# A nanobody against primosomal protein I

## The starting interface

The starting design was a 122-residue nanobody directed at primosomal protein I from Enterobacterales, or possibly one domain of it. All structures and outcomes described here were computed predictions, and none came from an assay.

Target sequence: MARIRTIKPEFWTDEDMAEVSEPACLLAIGLLNYADDEGYFNANPKLIKAAVFPIREPSVPIPVLIRELSNCGYLSMFSTPDGKHFGVITNFLKHQVVNKPKESKIKGLPIVPYEYGTDTVQVPLGMDQGSGK

Starting nanobody: EVQLQASGGGFVQPGGSLRLSCAASGSTLSKNAIGWFRQAPGKEREFVSAIFFRNGVSSYYADSVKGRFTISRDNSKNTVYLQMNSLRAEDTATYYCAPLGAWGSSNSPAYWGQGTQVTVSS

Predicted starting complex, target first:
């Protein structure tokens, strides 16, 4: 469910954000509307596309745009042991005025660190990491 | 004027290999990422691959090239490579490299440069 959010002036003066692409910057803004009241969101690329770019086709895949934003510190990305991907907007509550915020259904999930937007080997839940190399 | 230039294209038979280079003069590589794109005649430019440099080196590939193409960076610095193996006729295109963080120029000829032609034909 999309929400009305604010953009504080610090968004435009962040030196790290100055290094992301134009579609990544637009995605950063759109994620404010898509994220829940604590800044958490489902990072499934199809859901993000539907929420932020329902009409436009960005020239770069959504996972790459998300990787740009996590690299600059705008997002923290994580996975759950079942292989689903989530993110949170860094310092969301410091920059948004949210009346009677609804508690995140994502915040309490068990997490596994994961480099979203890269073709790295994932270690899904249920793999025996103690048995070998 | 464009500071990144793609090179290394050519003619190759199906199943063959080529290595493309993306070079910058000085220290102008993006802090975040360099992308490879390609455009075949009559088609829109499409994403091929990206390499990220911040917080370690990592890469991403379009599904159409995953497992066949490898993106890398030279240890000495200002060159990114695209190793293209198992080439197919549908890989025929002009290949471009560009920084992902450049603003305002993504629709201009200066942003993309001339590119390098790859032709896969028997």
């Amino acid at each position: 469910m999309a929400r009305i959010r604010t953009i504080k002036p610090e968004f435009w003066t962040d030196e790290d954000m100055a290094e992301v692409s134009e579609p990544a910057c637009l995605l950063a803004i759109g994620l404010l509307n898509y994220a829940d009241d604590e800044g958490y969101f489902n990072a499934n690329p199809k859901l993000i596309k539907a929420a932020v770019f329902p009409i436009r086709e960005p020239s770069v895949p959504i996972p790459v745009l998300i990787r740009e934003l996590s690299n600059c510190g705008y997002l923290s990305m994580f996975s759950t042991p079942d292989g689903k991907h989530f993110g949170v907007i860094t310092n969301f509550l410091k920059h948004q005025v949210v009346n009677k915020p609804k508690e995140s259904k994502i915040k309490g999930l068990p997490i596994v660190p994961y480099e979203y937007g890269t073709d790295t080997v994932q270690v899904p839940l249920g793999m025996d990491q103690g048995s070998g190399k | 004027e464009v500071q990144l230039q793609a090179s290394g294209g050519g003619f190759v038979q199906p199943g063959g290999s080529l290595r493309l280079s993306c070079a910058a003069s000085g220290s102008t590589l993006s802090k975040n990422a360099i992308g490879w794109f390609r455009q075949a005649p009559g088609k829109e430019r499409e994403f091929v691959s990206a390499i990220f440099f911040r917080n370690g080196v990592s890469s991403y590939y379009a599904d159409s090239v995953k497992g066949r193409f490898t993106i890398s960076r030279d240890n000495s610095k200002n060159t990114v490579y695209l190793q293209m193996n198992s080439l197919r006729a549908e890989d025929t295109a002009t290949y471009y490299c560009a920084p992902l963080g450049a603003w305002g120029s993504s629709n201009s000829p200066a942003y993309w440069g001339q590119g390098t032609q790859v032709t896969v034909s028997s």

Residues are numbered sequentially along each chain, without an antibody numbering scheme. Mutated residues always belong to the nanobody, and the partners they touch to the target.

The nanobody lay across a target helix carrying Val64, Arg67, Glu68 and Asn71. Its framework residues Phe37, Phe47 and Tyr60 covered the nonpolar target patch of Val60, Pro61, Pro63 and Val64. CDR2 met Arg67, Asn71 and the loop around Thr118, while CDR3 reached Glu68 and the stretch from Val20 to Cys25. Each step was made on, and compared with, the best design so far, called the current lead.

## CDR2 and CDR3 on the target helix

Step 1 combined Leu100Met and Gly101Leu in CDR3, where Leu100 rested on Glu68 and Gly101 skimmed Ala18 to Ser21. The pair was predicted to be severely damaging, and no reliable binding mode emerged. Leucine may have crowded the glycine's position, but the mutations were not separated.

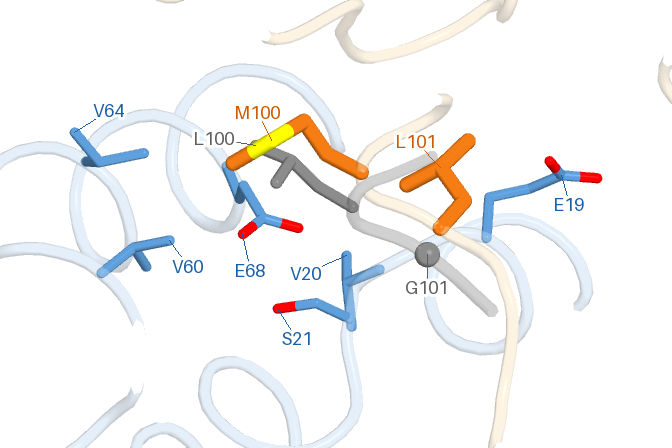
Leu100Met and Gly101Leu near target Glu19, Val20 and Glu68, with old side chains gray, new ones orange and target residues blue. Throughout, dashed lines are the polar contacts of just the one model drawn; the text counts only contacts that most of the models share.

Step 2 made Phe52Tyr, at a CDR2 ring lying against Val64 and Arg67. This small addition was predicted to be highly damaging, leaving the complex without a dependable pose. The site probably lacked room or a polar partner for the hydroxyl.

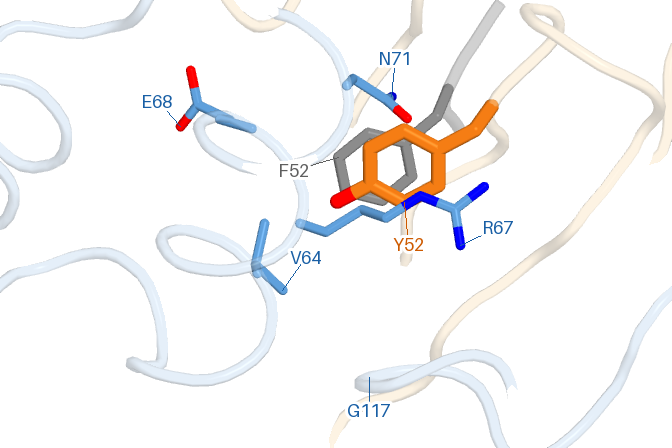
Phe52Tyr beside target Val64 and Arg67.

In step 3, Ser58Glu replaced a CDR2 hydrogen bond partner of Arg67, and Leu100Phe altered the residue on Glu68. Together they were predicted to be tolerated, and the lead stayed unchanged. Glu58 formed a salt bridge with Arg67 and touched Tyr116, while Phe100 remained on Glu68. The pose moved and nanobody Asn55 lost its bond to the Asn71 backbone, perhaps offsetting any gain.

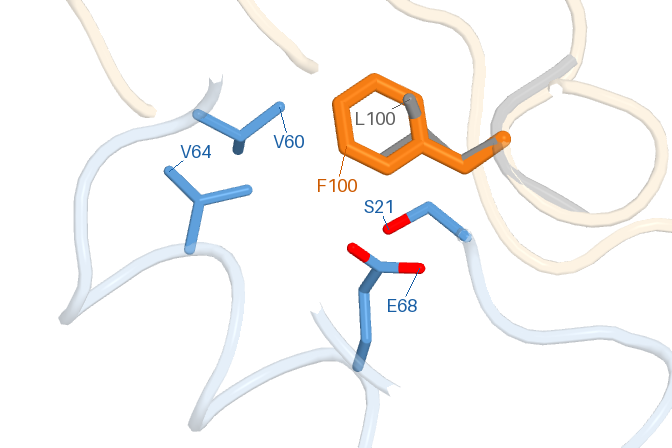
Leu100Phe near target Val64 and Glu68, with the old nanobody overlaid on the new pose.

Step 4 paired Phe52Tyr, over Val64 and Arg67, with Gly104Asp, where the CDR3 backbone bonded to Glu22. The prediction was again severely damaging, with no trustworthy pose. Aspartate might have repelled Glu22, but Tyr52 alone had already produced such a loss.

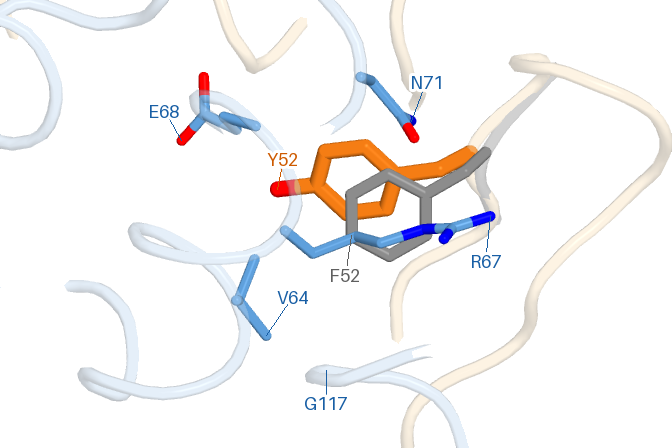
Phe52Tyr near target Val64 and Arg67, overlaid on the earlier pose.

Step 5 introduced Leu100Tyr, at the Glu68 contact, and Trp103Gln, removing a CDR3 ring that bonded to the Val20 backbone and lay on Ser21, Glu22 and Cys25. The combination was predicted to be advantageous and became the current lead. Tyr100 covered Val64 and Glu68 and hydrogen bonded to the latter, whereas Gln103 found no stable partner. In the shifted pose, nanobody Val57 reached Asp128 and Gly130, and Phe37 left Val60. Tyrosine's mix of ring and donor plausibly suited the site, though neither mutation could be credited alone.

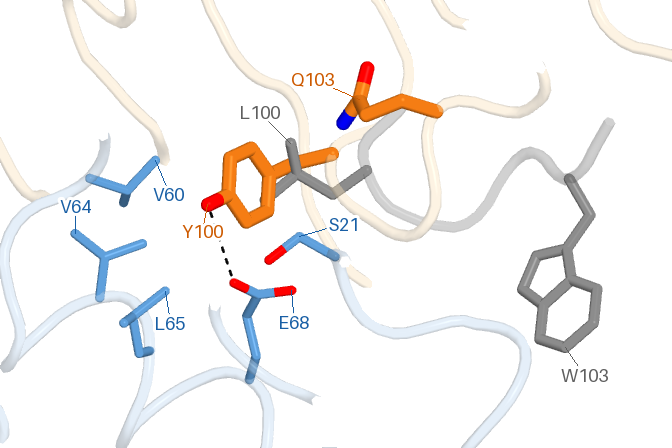
Leu100Tyr and Trp103Gln near target Ser21, Val64 and Glu68, with the old nanobody overlaid on the new pose.

## The helix and its flanking loops

Step 6 tested Ser59Tyr and Gly101Ser. Ser59, in CDR2, had grazed Gly117, Thr118 and Gln129, and Gly101 had brushed Glu19 to Ser21 and Glu68. These changes were predicted to be strongly damaging. Tyr59 settled on Thr118 and made a backbone bond with Asp119, and Ser101 stayed peripheral. However, nanobody Tyr100 lost its bond to Glu68 and Phe47 left Val64, suggesting that gains at the edge cost more central contacts.

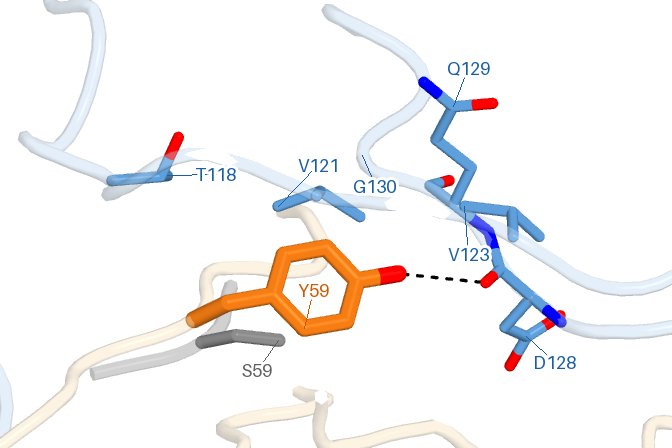
Ser59Tyr near target Thr118, Val121 and Gln129.

Step 7, Tyr100Ala, removed the ring on Val64 and Glu68 along with its hydrogen bond. Truncation was predicted to be severely damaging, and no convincing pose remained. This lead apparently depended on the tyrosine to cover the helix.

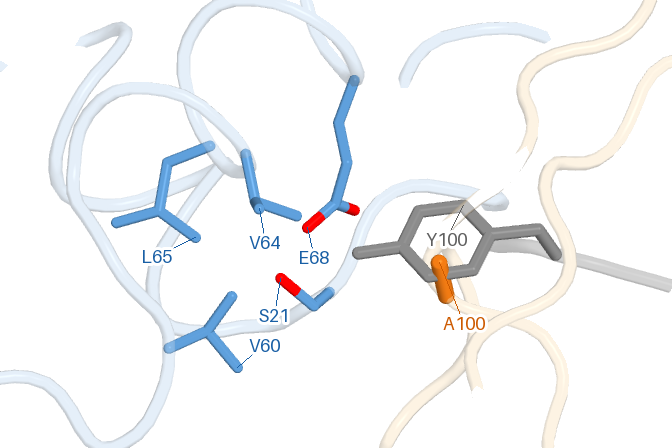
Tyr100Ala beside target Val64 and Glu68.

In step 8, Tyr100Met replaced the same ring, and Gly101Glu added a side chain where glycine had skirted Glu19 to Ser21. The result was predicted to be damaging. Met100 touched Val60 and Glu68 without a hydrogen bond, and Glu101 lay against the similarly charged Glu19. The pose shifted, and the backbones of nanobody Arg54 and Gly56 released Arg67, which may have contributed.

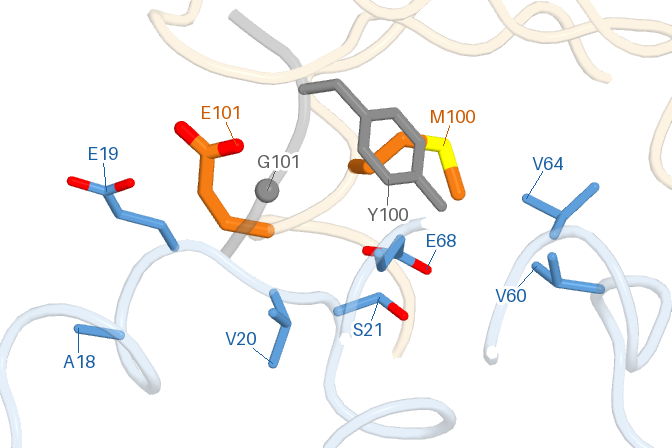
Tyr100Met and Gly101Glu near target Glu19, Val60 and Glu68.

Step 9 made Ser58Asn, where serine bonded to Arg67 and leaned on Tyr116. It was predicted to be damaging. Asn58 kept both contacts and added a bond to the Tyr116 backbone, but the nanobody moved, with Phe47 leaving Val64 and Val57 leaving Asp128. The extra bond seemingly did not repay the lost packing.

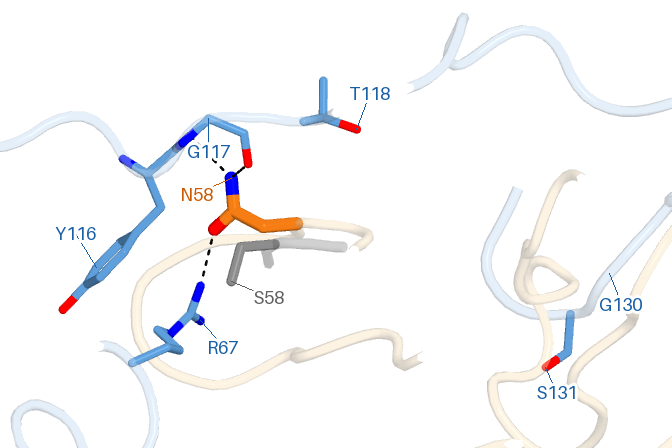
Ser58Asn beside target Arg67 and Tyr116.

Step 10 joined Phe52Tyr and Tyr100Leu, changing two rings that both touched Val64 and Glu68, with Phe52 also on Arg67. A severely damaging effect was predicted, and no pose could be assigned with confidence. This matched the earlier Tyr52 variants, so it revealed little about leucine.

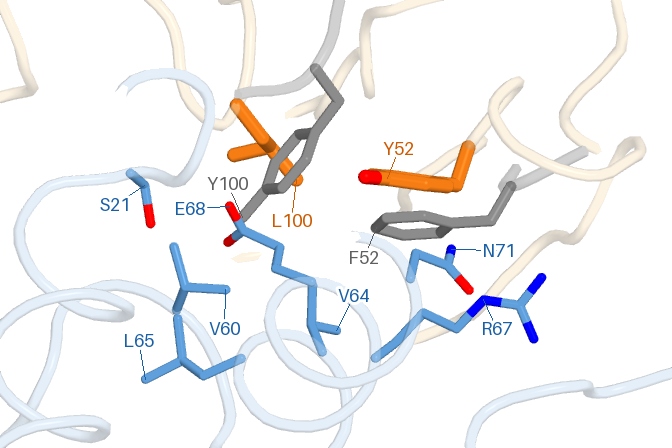
Tyr100Leu and Phe52Tyr near target Val64, Arg67 and Glu68.

Step 11 combined Asn55Arg, at a CDR2 residue now only glancing off Arg67 and Asn71, with Tyr100Arg, at the ring bonded to Glu68. The two arginines were predicted to be damaging. Arg55 bonded to the Asn71 backbone, while Arg100 formed a salt bridge with Glu68 and a hydrogen bond with Ser21. As in step 8, the pose moved and nanobody Arg54 and Gly56 let go of Arg67, possibly outweighing the favorable charge pairing.

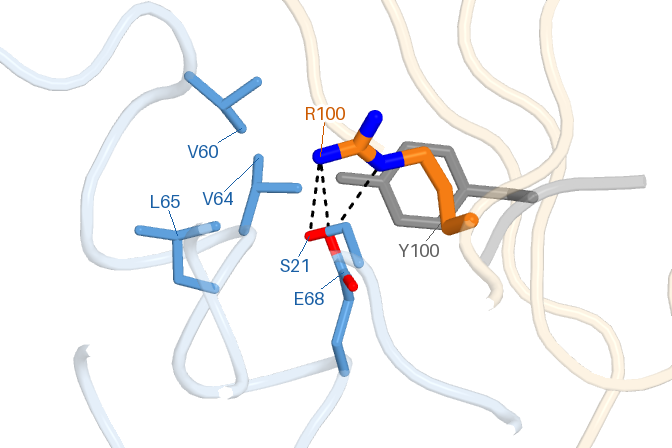
Tyr100Arg near target Ser21 and Glu68.

Step 12 applied Asn55Gly and Gln103Trp to residues that did little, the first near Arg67 and Asn71 and the second without a lasting contact. Predicted to be advantageous, this variant became the current lead. Gly55 remained marginal, but the restored Trp103 took a new site, covering Val64 and Glu68 and bonding to Glu68. As the pose shifted, nanobody Phe37 regained Val60, Ser59 made a backbone bond with Thr118, and Tyr100 reached Glu19. The indole may have improved helix coverage, and glycine may have eased the CDR2 turn, but their shares were unresolved.

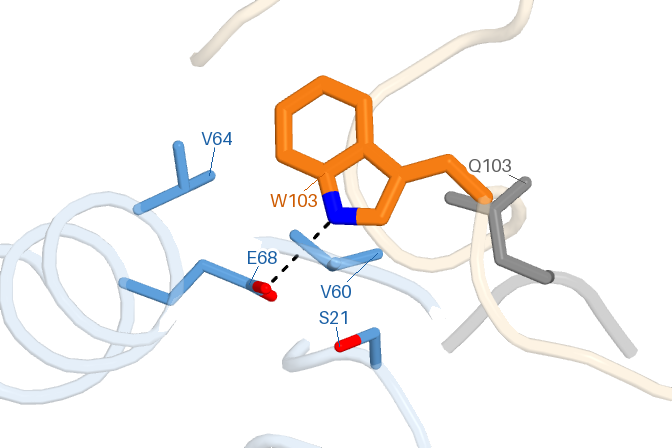
Gln103Trp near target Val60, Val64 and Glu68, with the old nanobody overlaid on the new pose.

Step 13 tried Ser58Pro, at the contact with Arg67 and Tyr116, together with Gly101Asp, at the fringe of Glu19 to Ser21. They were predicted to be highly damaging, and no reliable complex resulted. Proline lacks the hydroxyl that held Arg67, and aspartate would sit near acidic Glu19, so either could have been responsible.

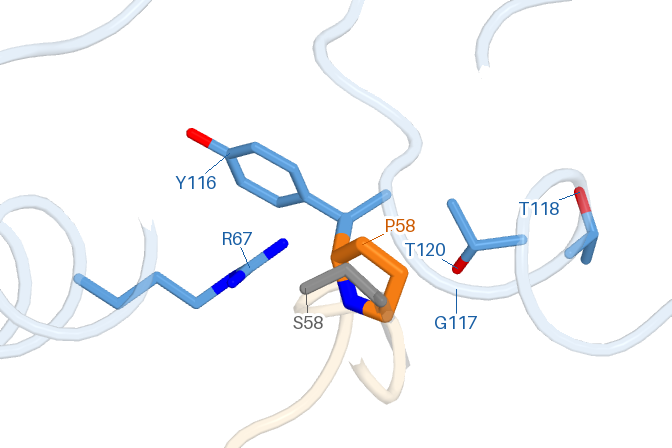
Ser58Pro beside target Arg67 and Tyr116.

## The loop edges around Glu22, Glu68 and Asn71

Step 14 was Tyr100Asp. By then the tyrosine lay on Glu19, Val20 and Glu68 and bonded to the Glu68 backbone. The mutation was predicted to be advantageous and was carried into the current lead. The contacts did not explain this, since Asp100 sat near the like charge of Glu68 and nanobody Trp103 lost its hydrogen bond there. With Trp103 covering the helix, a ring at position 100 may simply have become dispensable.

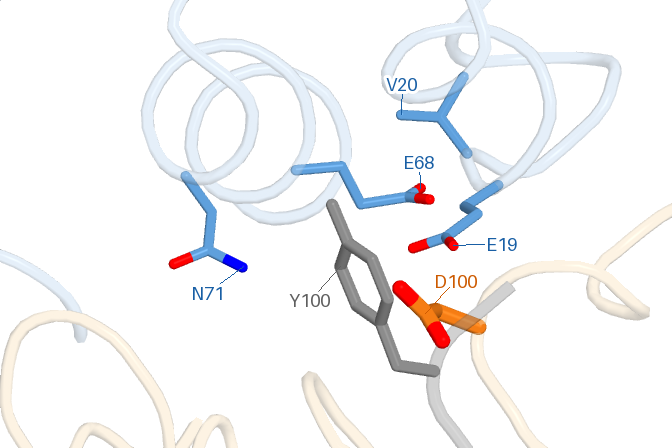
Tyr100Asp near target Glu19, Val20 and Glu68.

Step 15, Ser105Asp, changed a CDR3 residue in faint contact with Glu22. The prediction was damaging. Asp105 only grazed Glu22 and target Ser59, so it probably brought charge repulsion without useful contact.

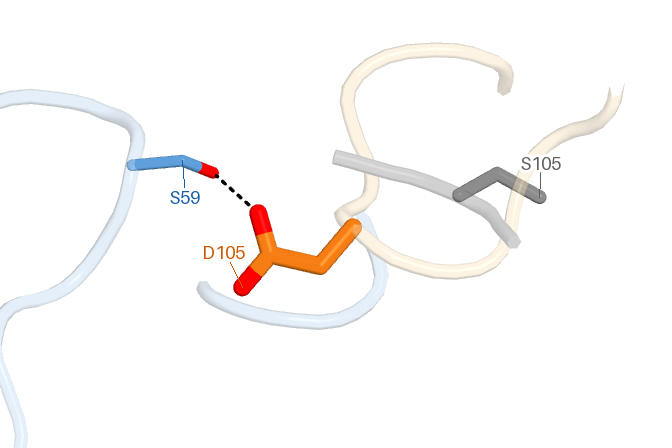
Ser105Asp near target Ser59, with the old nanobody overlaid on the new pose.

In step 16, Arg54Tyr altered a CDR2 residue that held Arg67 through its backbone. This exchange was predicted to be tolerated, although the lead kept arginine. Tyr54 preserved the bond, as expected for a main-chain interaction.

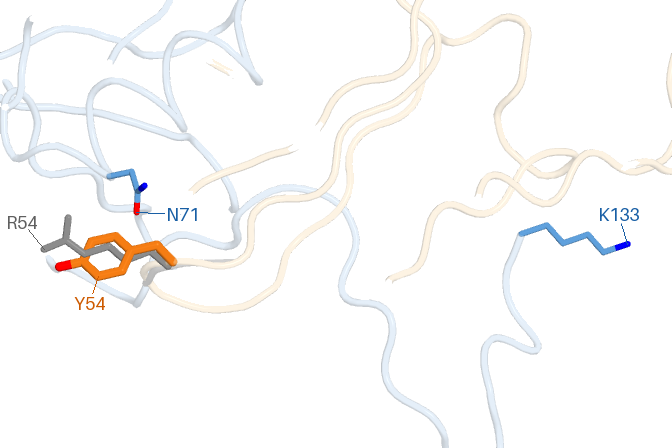
Arg54Tyr near target Asn71 and Lys133.

Step 17 made Ser106Tyr, at a CDR3 position that scarcely reached Glu22. It was predicted to be tolerated and was not adopted. Tyr106 made no persistent contact, and although nanobody Trp103 gained Ser21, the new ring apparently had little to offer.

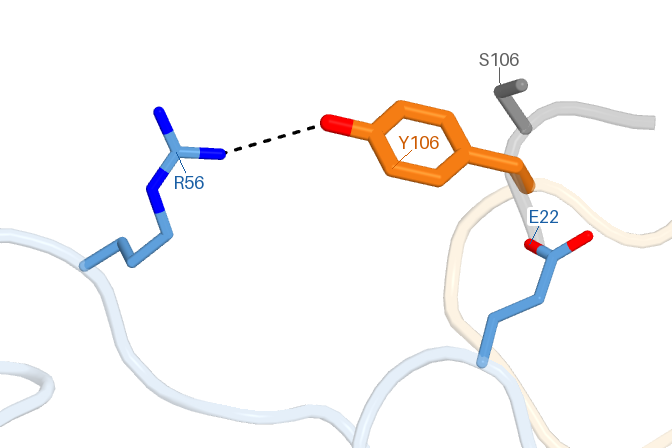
Ser106Tyr near target Glu22 and Arg56.

Step 18 combined Gly55Glu, on the margin of Arg67 and Asn71, with Trp103Tyr, at the ring spanning Val60, Val64 and Glu68. The pair was predicted to be strongly damaging. Glu55 hardly reached Arg67, and Tyr103 touched Ser21, Val60 and Glu68 but no longer Val64. Reduced nonpolar coverage and a less flexible CDR2 turn were both plausible causes.

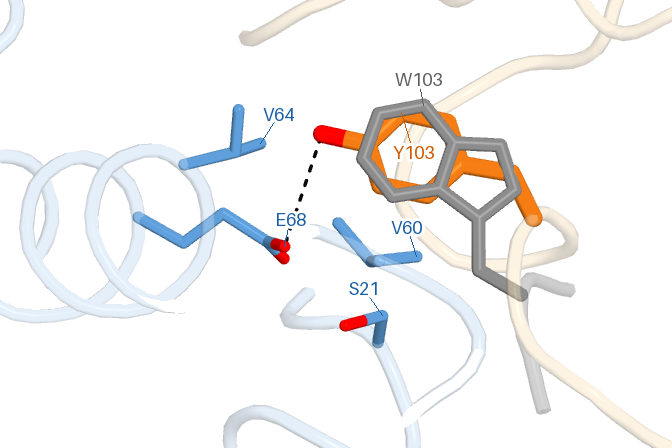
Trp103Tyr near target Ser21, Val60, Val64 and Glu68.

## The resulting interface

The best design overall was the lead from step 14, which differed from the start by Asn55Gly and Leu100Asp, with Trp103 restored at a new site. It was predicted to be far better than the starting nanobody, and its interface was modelled with confidence.

Final nanobody: EVQLQASGGGFVQPGGSLRLSCAASGSTLSKNAIGWFRQAPGKEREFVSAIFFRGGVSSYYADSVKGRFTISRDNSKNTVYLQMNSLRAEDTATYYCAPDGAWGSSNSPAYWGQGTQVTVSS

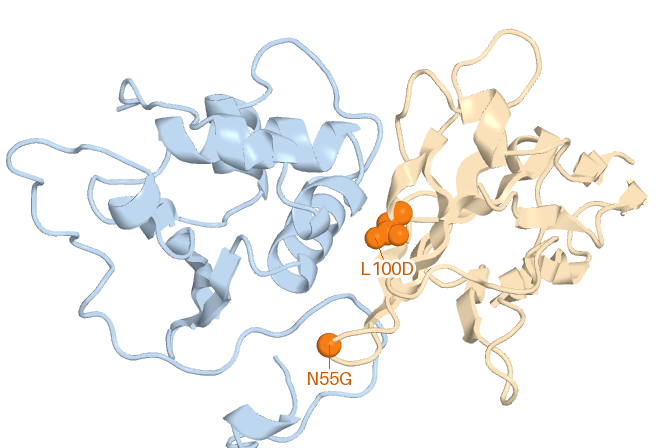
The whole final complex, with the target pale blue, the nanobody pale orange and side chains that differ from the start as orange spheres.

The predictions favored aromatic coverage of the target's Val60, Pro61, Pro63 and Val64, supplied by nanobody Phe37, Phe47, Phe52, Tyr60 and Trp103. They also favored surrounding target Arg67 with hydrogen bond acceptors, namely the Ser58 hydroxyl and the backbones of positions 54 and 56. At the edges, nanobody Ser59 and Tyr60 bonded to the backbone of target Thr118 and Gly117, and Asn32 bonded to Glu19.

The best side chain at position 100 depended on context: tyrosine was favored alongside Gln103, and aspartate alongside Gly55 and Trp103. Positions 54 and 106 accepted tyrosine without benefit. The predictions argued against tyrosine at 52, asparagine at 58 and aspartate at 105. They also disfavored every replacement of Gly101, although each came with a second mutation. Overall, new polar contacts were not favored when they came at the expense of packing on Val64 or the backbone hold on Arg67.